The target is human gamma-glutamylcyclotransferase: MANSGCKDVTGPDEESFLYFAYGSNLLTERIHLRNPSAAFFCVARLQDFKLDFGNSQGKTSQTWHGGIATIFQSPGDEVWGVVWKMNKSNLNSLDEQEGVKSGMYVVIEVKVATQEGKEITCRSYLMTNYESAPPSPQYKKIICMGAKENGLPLEYQEKLKAIEPNDYTGKVSEEIEDIIKKGETQTL

The starting nanobody, numbered sequentially along its chain: DVQLVESGGGLVQAGGSLRLSCAASGFTFSTSAMYWGRQAPGKGREWVSGIFWSQGLKAYASSVKGRFTISRDNAKNTLYLQMNNLKPEDTALYYCARRDERSPSLGALYWGQGTQVTVSS

Predicted starting complex, target first:
Amino acid sequence: MANSGCKDVTGPDEESFLYFAYGSNLLTERIHLRNPSAAFFCVARLQDFKLDFGNSQGKTSQTWHGGIATIFQSPGDEVWGVVWKMNKSNLNSLDEQEGVKSGMYVVIEVKVATQEGKEITCRSYLMTNYESAPPSPQYKKIICMGAKENGLPLEYQEKLKAIEPNDYTGKVSEEIEDIIKKGETQTL
Amino acid sequence: DVQLVESGGGLVQAGGSLRLSCAASGFTFSTSAMYWGRQAPGKGREWVSGIFWSQGLKAYASSVKGRFTISRDNAKNTLYLQMNNLKPEDTALYYCARRDERSPSLGALYWGQGTQVTVSS
Repeated sequence: MANSGCKDVTGPDEESFLYFAYGSNLLTERIHLRNPSAAFFCVARLQDFKLDFGNSQGKTSQTWHGGIATIFQSPGDEVWGVVWKMNKSNLNSLDEQEGVKSGMYVVIEVKVATQEGKEITCRSYLMTNYESAPPSPQYKKIICMGAKENGLPLEYQEKLKAIEPNDYTGKVSEEIEDIIKKGETQTL
Repeated sequence: DVQLVESGGGLVQAGGSLRLSCAASGFTFSTSAMYWGRQAPGKGREWVSGIFWSQGLKAYASSVKGRFTISRDNAKNTLYLQMNNLKPEDTALYYCARRDERSPSLGALYWGQGTQVTVSS
């Protein structure tokens, strides 16, 4: 992380956009599996929304074996997340990962506030047609790990920990199991 | 009873414009997120646009962004979709929707009956 590298990163790579993540992409190692150039920008809050979990179009995720994260409007509630800086060349890939063409998630542009109160506009995703369902233990674990790693507010981290997961006892992908195992040994 | 009644559809030439309306009743319109969706022949229903009560937030599918504008008039309990520069692929039955409060699932939608838009080439 040389001083010249930091200055180069701060220039207008001009063809970038901001992505507000509130689910498994809270965790750096997780987002880097499919988006290796994603760069941490800040922690931010989305006002008057609430986190939920569900099966998009009634279908349980084959990746996570449980409900996956979404947000919905809820007066007085808030969702905390991580804002990632992404190259615009990755925009179609991110939409594809989110299943935009199949309608798994839809694209939304949200205004979020940094911890200092600065408003920024971000691309994000939500489900508009889903059946509420609890997340798997692995999905919840990844979300909690990301919230801790990137310093989401402690009260919000406690709300995430309080989510009751489903009873899935099998495995998820090898990559994700490895990420979870690594995180458990590092929190000693 | 919740009612969503769409109107304003019709036949239009490519490049033309239409404005759809959705008259809403039976719920508190001003604090409800409202959506437009559409269903082309032989295809599934696709989300088109949404308008939220917070932030003045509006959202669009990429296929319509820049051409369609969602708006609402809370005094008239009416949702609108202004559709400009229409293309033949915009031909569909257009629905408005909101959260189905009878469902325990927060993501369940209640749909209107729809209004037909046909774009000739």

All structures and binding effects here were computed rather than measured, and may be mistaken.

## Trial 1: Positions 53, 54 and 109

Valine in place of Trp53, asparagine in place of Ser54 and threonine in place of Leu109 together seemed unfavorable to predicted binding. Trp53 had lain against the target's Asp48, Gln73 and Pro75, Ser54 had hydrogen-bonded to Gln73, and Leu109 had grazed Thr128. The variant could not be placed reliably, and the starting design remained the baseline.

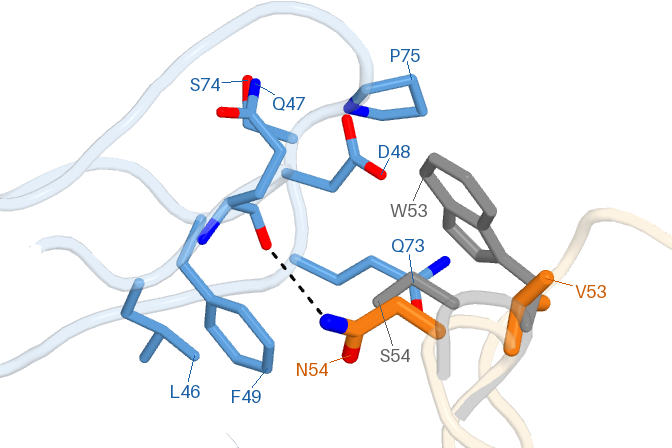
Asn54 and Val53 (orange) replace serine and tryptophan (gray) near target Asp48, Gln73 and Pro75 (blue). Here and below, any dashes link polar atoms that lie close in one sampled model; a bond that most other predictions lack is treated as absent in the text.

## Trial 2: Positions 32, 54 and 106

Threonine in place of Ser32, with prolines in place of Ser54 and Leu106, shifted predicted binding very favorably. Residue 32 made no lasting contact either way. Pro54 gave up the hydrogen bond to target Gln73, while Pro106 kept target Phe72 but lost Asp52 and Ser132. Lost contacts hardly explain a gain, though prolines may have stiffened the loops. All three swaps entered the baseline.

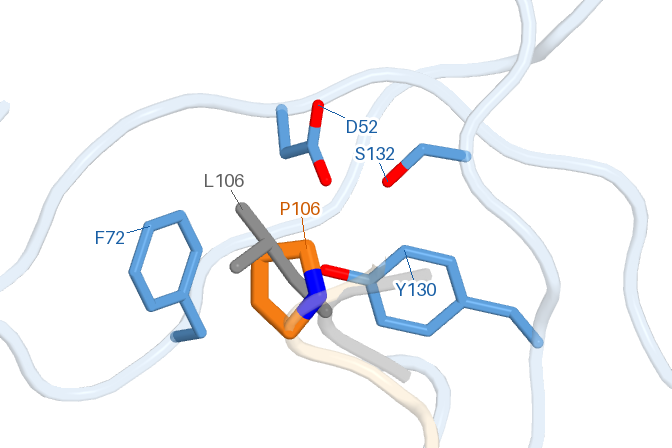
Proline in place of Leu106, with target Asp52, Phe72 and Ser132.

## Trial 3: Positions 52, 57 and 106

The swaps were tyrosine in place of Phe52, glutamine in place of Leu57 and valine in place of Pro106; the modelled hold was about the same. On the target, Tyr52 added Leu126, Gln57 traded Val110 and Lys111 for Ile108, and Val106 recovered Asp52 and Ser132. Gains and losses may have cancelled, and the baseline stood.

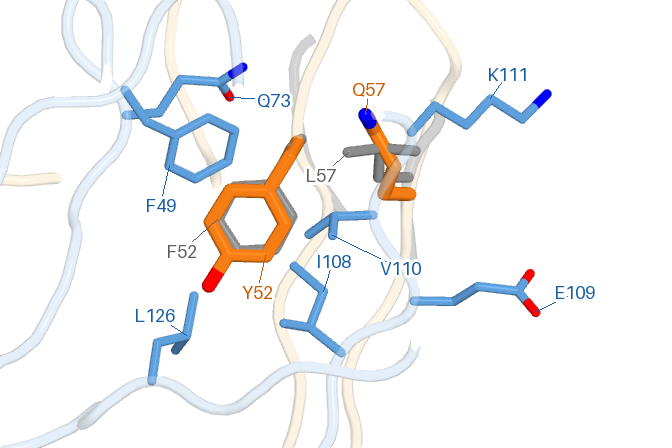
Tyr52 and Gln57 replace phenylalanine and leucine near target Ile108, Val110 and Leu126.

## Trial 4: Position 53

The binder with asparagine in place of Trp53 was predicted to underperform the baseline. Its backbone still bonded to target Gln73, but the side-chain hydrogen bond and the packing against Gln73 and Pro75 disappeared. New contacts elsewhere apparently did not compensate.

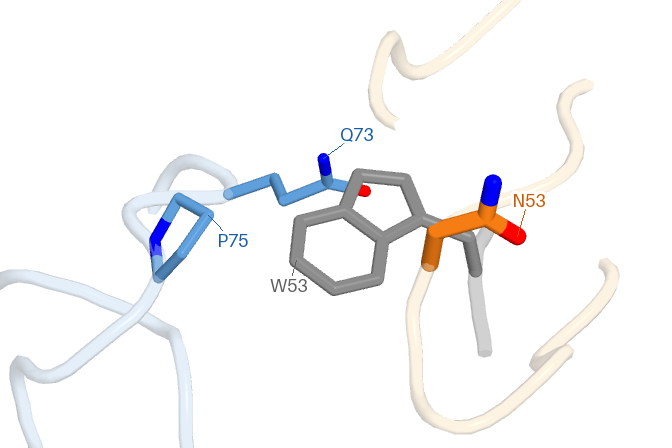
Asparagine in place of Trp53, with target Gln73 and Pro75.

## Trial 5: Position 53

With threonine in place of Trp53, the computed interaction was favored, and this became the baseline. Threonine also lost the ring's packing, but kept both backbone and side-chain hydrogen bonds to target Gln73. The binder's Thr31 gained a backbone bond to Gln73, as it had with asparagine, so the side-chain bond is the likelier difference between the two swaps.

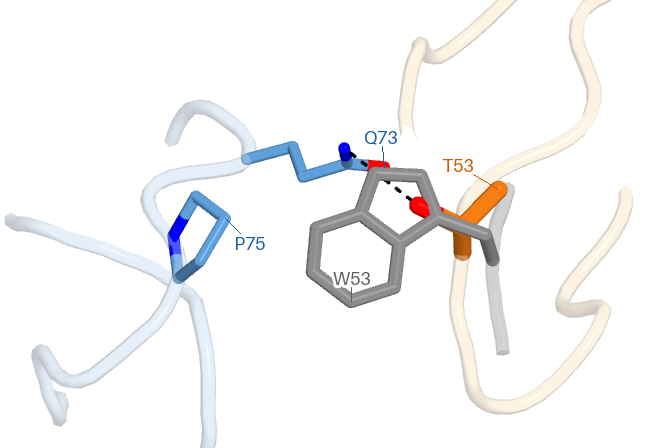
Threonine in place of Trp53, with target Gln73 and Pro75.

## Trial 6: Position 107

Tryptophan in place of Gly107 appeared highly unfavorable to predicted binding. Glycine had only brushed the target's Asn129 and Tyr130, whereas tryptophan bonded to the Tyr130 backbone and rested on Tyr130 and Glu131. However, the binder's Ser105 lost its bond to the backbone of target Ser132, suggesting that the loop had been disturbed.

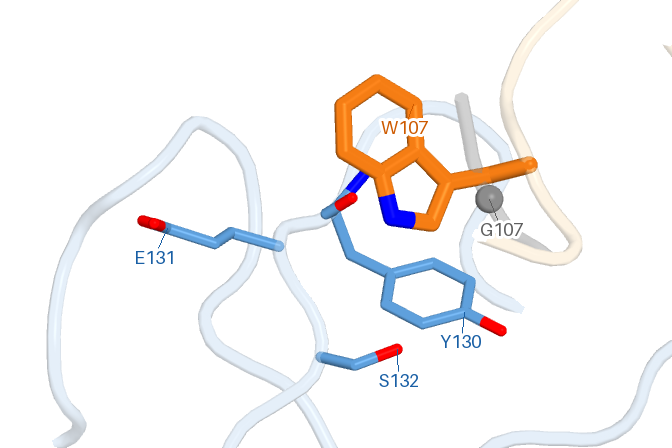
Tryptophan in place of Gly107, with target Tyr130, Glu131 and Ser132.

## Trial 7: Position 59

Methionine in place of Ala59 shifted modelled binding sharply for the worse. Both residues touched target Ile108, but the binder's Phe52 now lost Ile108 and its Leu57 lost target Phe49. The longer side chain probably crowded its neighbors on this hydrophobic patch.

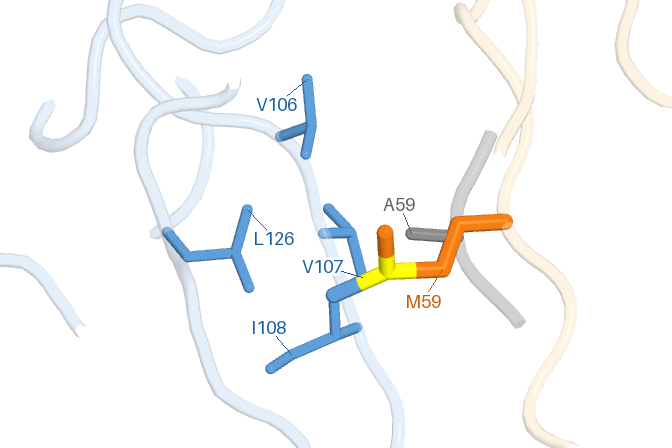
Methionine in place of Ala59, with target Val106, Ile108 and Leu126.

## Trial 8: Position 99

The swap was methionine in place of Arg99, and the predicted hold was neither tighter nor looser. Methionine settled against target Phe72, which arginine had only skimmed, and the binder's Lys65 no longer sat near the like-charged target Arg123. Neither apparent benefit showed in the outcome, and Arg99 stayed.

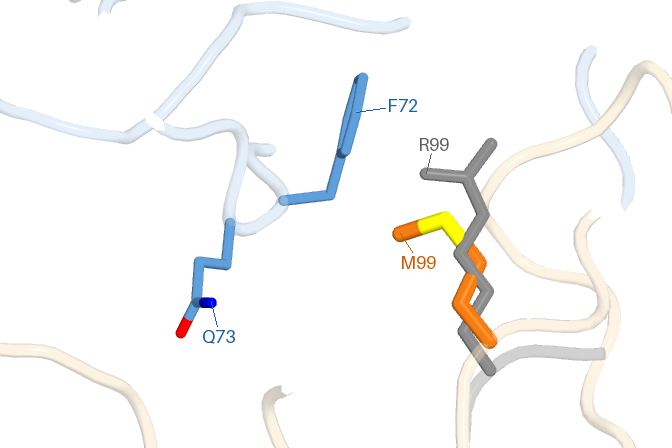
Methionine in place of Arg99, with target Phe72 and Gln73.

## Trial 9: Position 53

The binder with serine in place of Thr53 fell short of the baseline in predicted binding. It kept the backbone bond to target Gln73 but lost the side-chain one. Both residues carry a hydroxyl, so threonine's extra methyl may help to aim it.

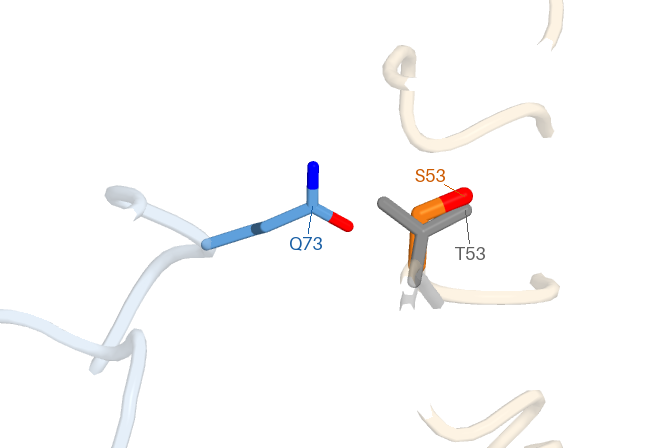
Serine in place of Thr53, with target Gln73.

## Trial 10: Position 57

With valine in place of Leu57, the computed interaction was essentially unaffected. The shorter side chain kept target Ile108 but no longer reached Phe49 or Val110. A new bond from the binder's Gln55 to the backbone of target Lys111 may have offset this. Leu57 was retained.

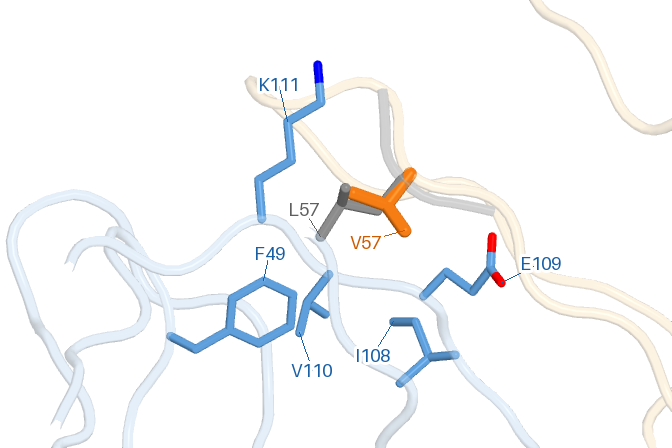
Valine in place of Leu57, with target Phe49, Ile108 and Val110.

## Trial 11: Position 108

Valine in place of Ala108 seemed slightly favorable to predicted binding and joined the baseline. Both residues made only glancing contact with target Tyr130, so the contacts do not explain the small gain.

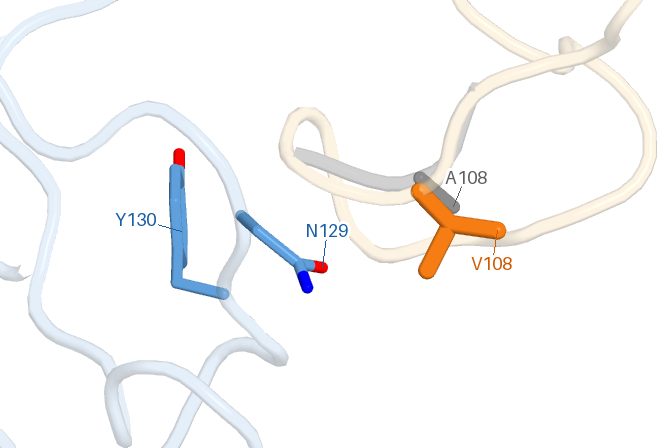
Valine in place of Ala108, with target Asn129 and Tyr130.

## Trial 12: Positions 33, 54 and 107

Asparagine in place of Ala33, tyrosine in place of Pro54 and isoleucine in place of Gly107 shifted predicted binding very unfavorably. Ala33 had rested on target Gln73, Pro54 on Asp48, and Gly107 lightly on Asn129 and Tyr130. Each swap added bulk, but no dependable pose emerged and none can be blamed alone.

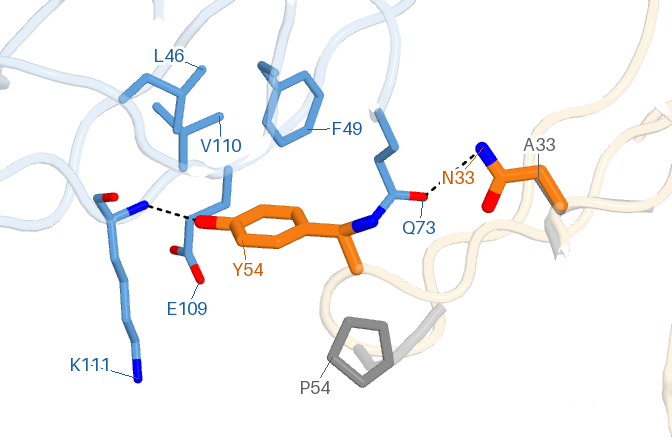
Tyr54 and Asn33 replace proline and alanine, with the old binder overlaid on the new pose and target Phe49, Gln73 and Lys111 drawn.

## Trial 13: Position 107

The swap was tyrosine in place of Gly107, and the modelled hold was looser. The ring lay along target Tyr130, Glu131 and Ser132, with a bond to the Ser132 backbone. Meanwhile the binder's Thr31 and Ala33 lost target Gln73, and its Phe52 lost Leu126, as though making room had nudged the whole nanobody.

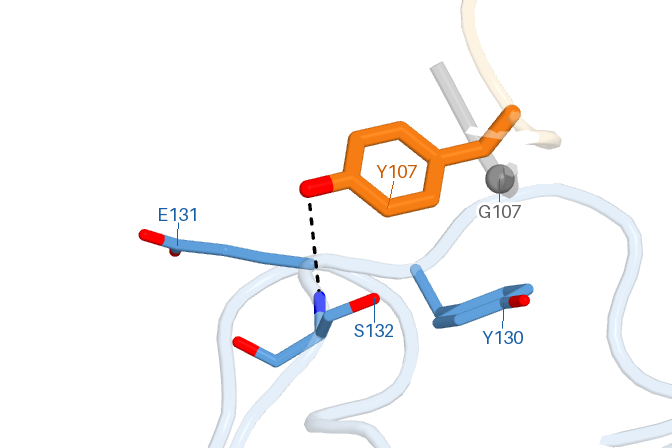
Tyrosine in place of Gly107, with target Tyr130, Glu131 and Ser132.

## Trial 14: Position 107

The binder with aspartate in place of Gly107 was predicted to bind far less well than the baseline. Aspartate touched target Tyr130 and bonded to Ser132, while the binder's Ser105 lost its own bonds to Ser132. Since even this modest side chain was costly, the loop may need glycine's tiny size or its backbone freedom.

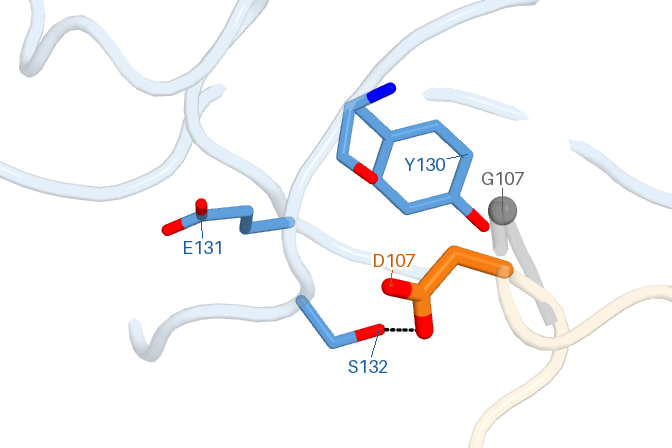
Aspartate in place of Gly107, with target Tyr130, Glu131 and Ser132.

## Trial 15: Position 106

With tryptophan in place of Pro106, the computed interaction was strongly disfavored. Tryptophan kept target Phe72, added packing with Asp52 and Tyr130, and bonded to Asp52 and Ser132. Again the binder's Ser105 lost its bonds to Ser132, suggesting that the new contacts displaced more valuable ones.

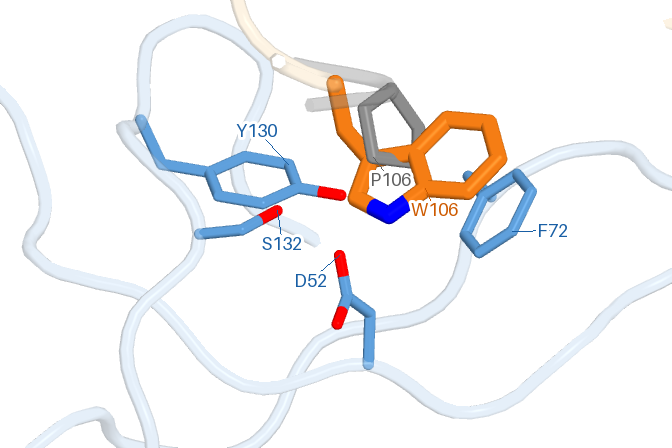
Tryptophan in place of Pro106, with target Asp52, Phe72, Tyr130 and Ser132.

## Trial 16: Position 55

Glycine in place of Gln55 looked highly unfavorable to predicted binding. Glutamine had hydrogen-bonded to the backbone of target Gln47, while glycine made no stable contact. Besides removing that bond, glycine may have left CDR2 too flexible.

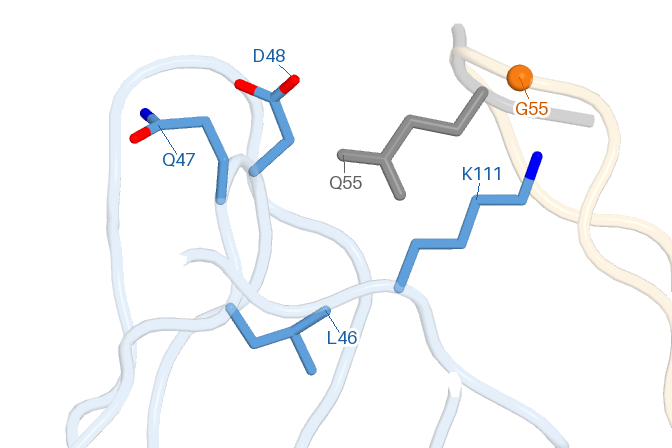
Glycine in place of Gln55, with target Gln47, Asp48 and Lys111.

## Trial 17: Position 32

Serine in place of Thr32 left modelled binding about where it was, and Thr32 stayed. Either residue only grazed target Gln73. This reversal suggests that the gain in trial 2 came mainly from one or both prolines.

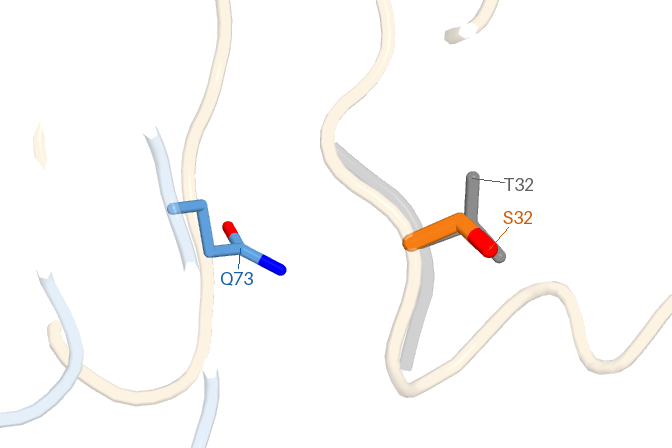
Serine in place of Thr32, with target Gln73.

## Trial 18: Position 54

The swap was tyrosine in place of Pro54, and the predicted hold loosened. Tyrosine kept target Asp48 and reached Gln73 and Pro75, but the binder's Thr31 and Ala33 lost Gln73, and its Phe52 lost target Phe49. The ring may have won its contacts at its neighbors' expense.

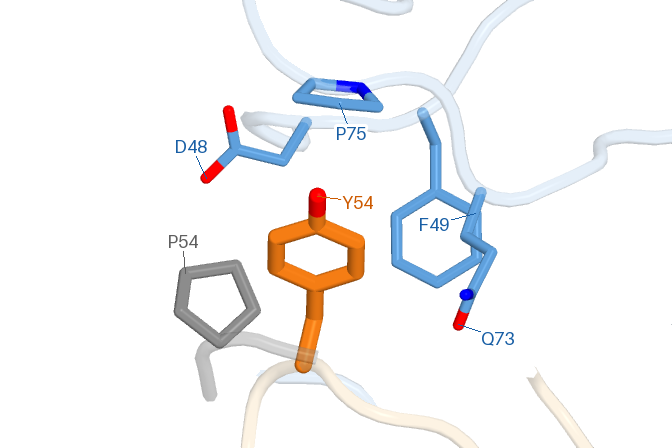
Tyrosine in place of Pro54, with target Asp48, Gln73 and Pro75.

## Trial 19: Positions 52, 55 and 59

The binder with leucine in place of Phe52, tryptophan in place of Gln55 and tyrosine in place of Ala59 fell far below the baseline in predicted binding. It sat differently on the target: residue 52 left Phe49, Ile108 and Leu126 for Asp48 and Gln73, residue 55 left Gln47 for Pro75, and residue 59 left Ile108 for Gln47, Phe49 and Gln73. Together the swaps probably spoiled the fit to the hydrophobic patch.

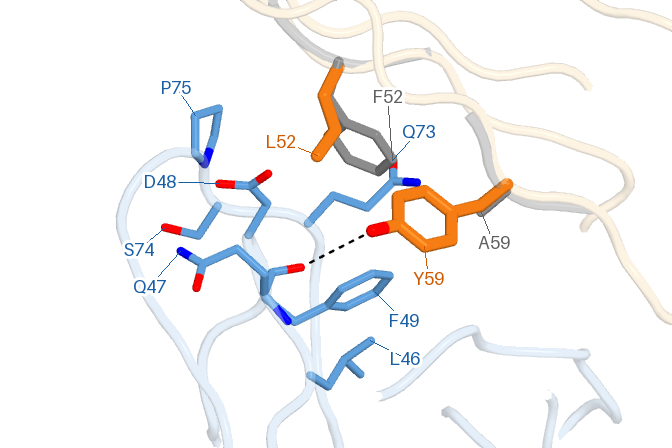
Leu52 and Tyr59 replace phenylalanine and alanine, with the old binder overlaid on the new pose and target Gln47, Phe49 and Gln73 drawn.

## What the predictions favor

The best design overall came from trial 11, carried Thr32, Thr53, Pro54, Pro106 and Val108, and was predicted to bind far better than the start: DVQLVESGGGLVQAGGSLRLSCAASGFTFSTTAMYWGRQAPGKGREWVSGIFTPQGLKAYASSVKGRFTISRDNAKNTLYLQMNNLKPEDTALYYCARRDERSPSPGVLYWGQGTQVTVSS

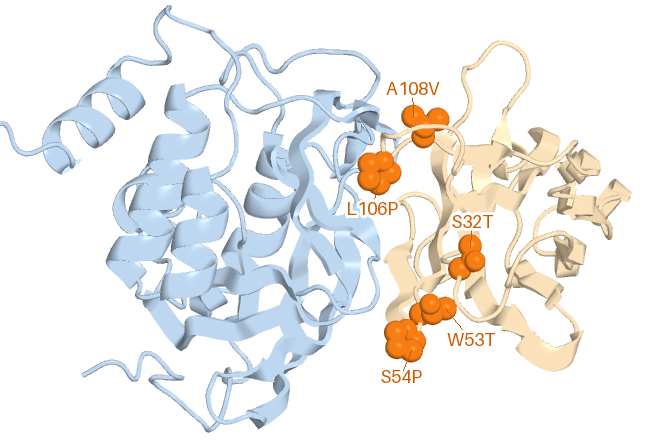
The final complex, with the target pale blue, the binder pale orange and the side chains that differ from the start as orange spheres.

The predictions favored nonpolar cover for the target's Phe49, Ile108, Val110 and Leu126, supplied by an aromatic Phe52, a more tolerant Leu57 and a small Ala59. Framework Trp47, never varied, lay against target Val106 and Thr128.

Around target Gln73, they favored a hydrogen-bonding threonine at binder position 53, supported by Thr31 and Ala33. Beside it, a compact Pro54 met target Asp48, and the long, polar Gln55 reached the backbone of target Gln47. In CDR3, they favored the Ser105 hydroxyl bonded to target Ser132, a modest nonpolar residue such as Pro106 on target Phe72, and glycine at 107.

They disfavored bulky side chains at binder positions 54, 59 and 106, glycine at 55, and every replacement tried at 107. Larger residues often added contacts of their own while costing their neighbors theirs, so a swap against this target is best judged across the whole interface.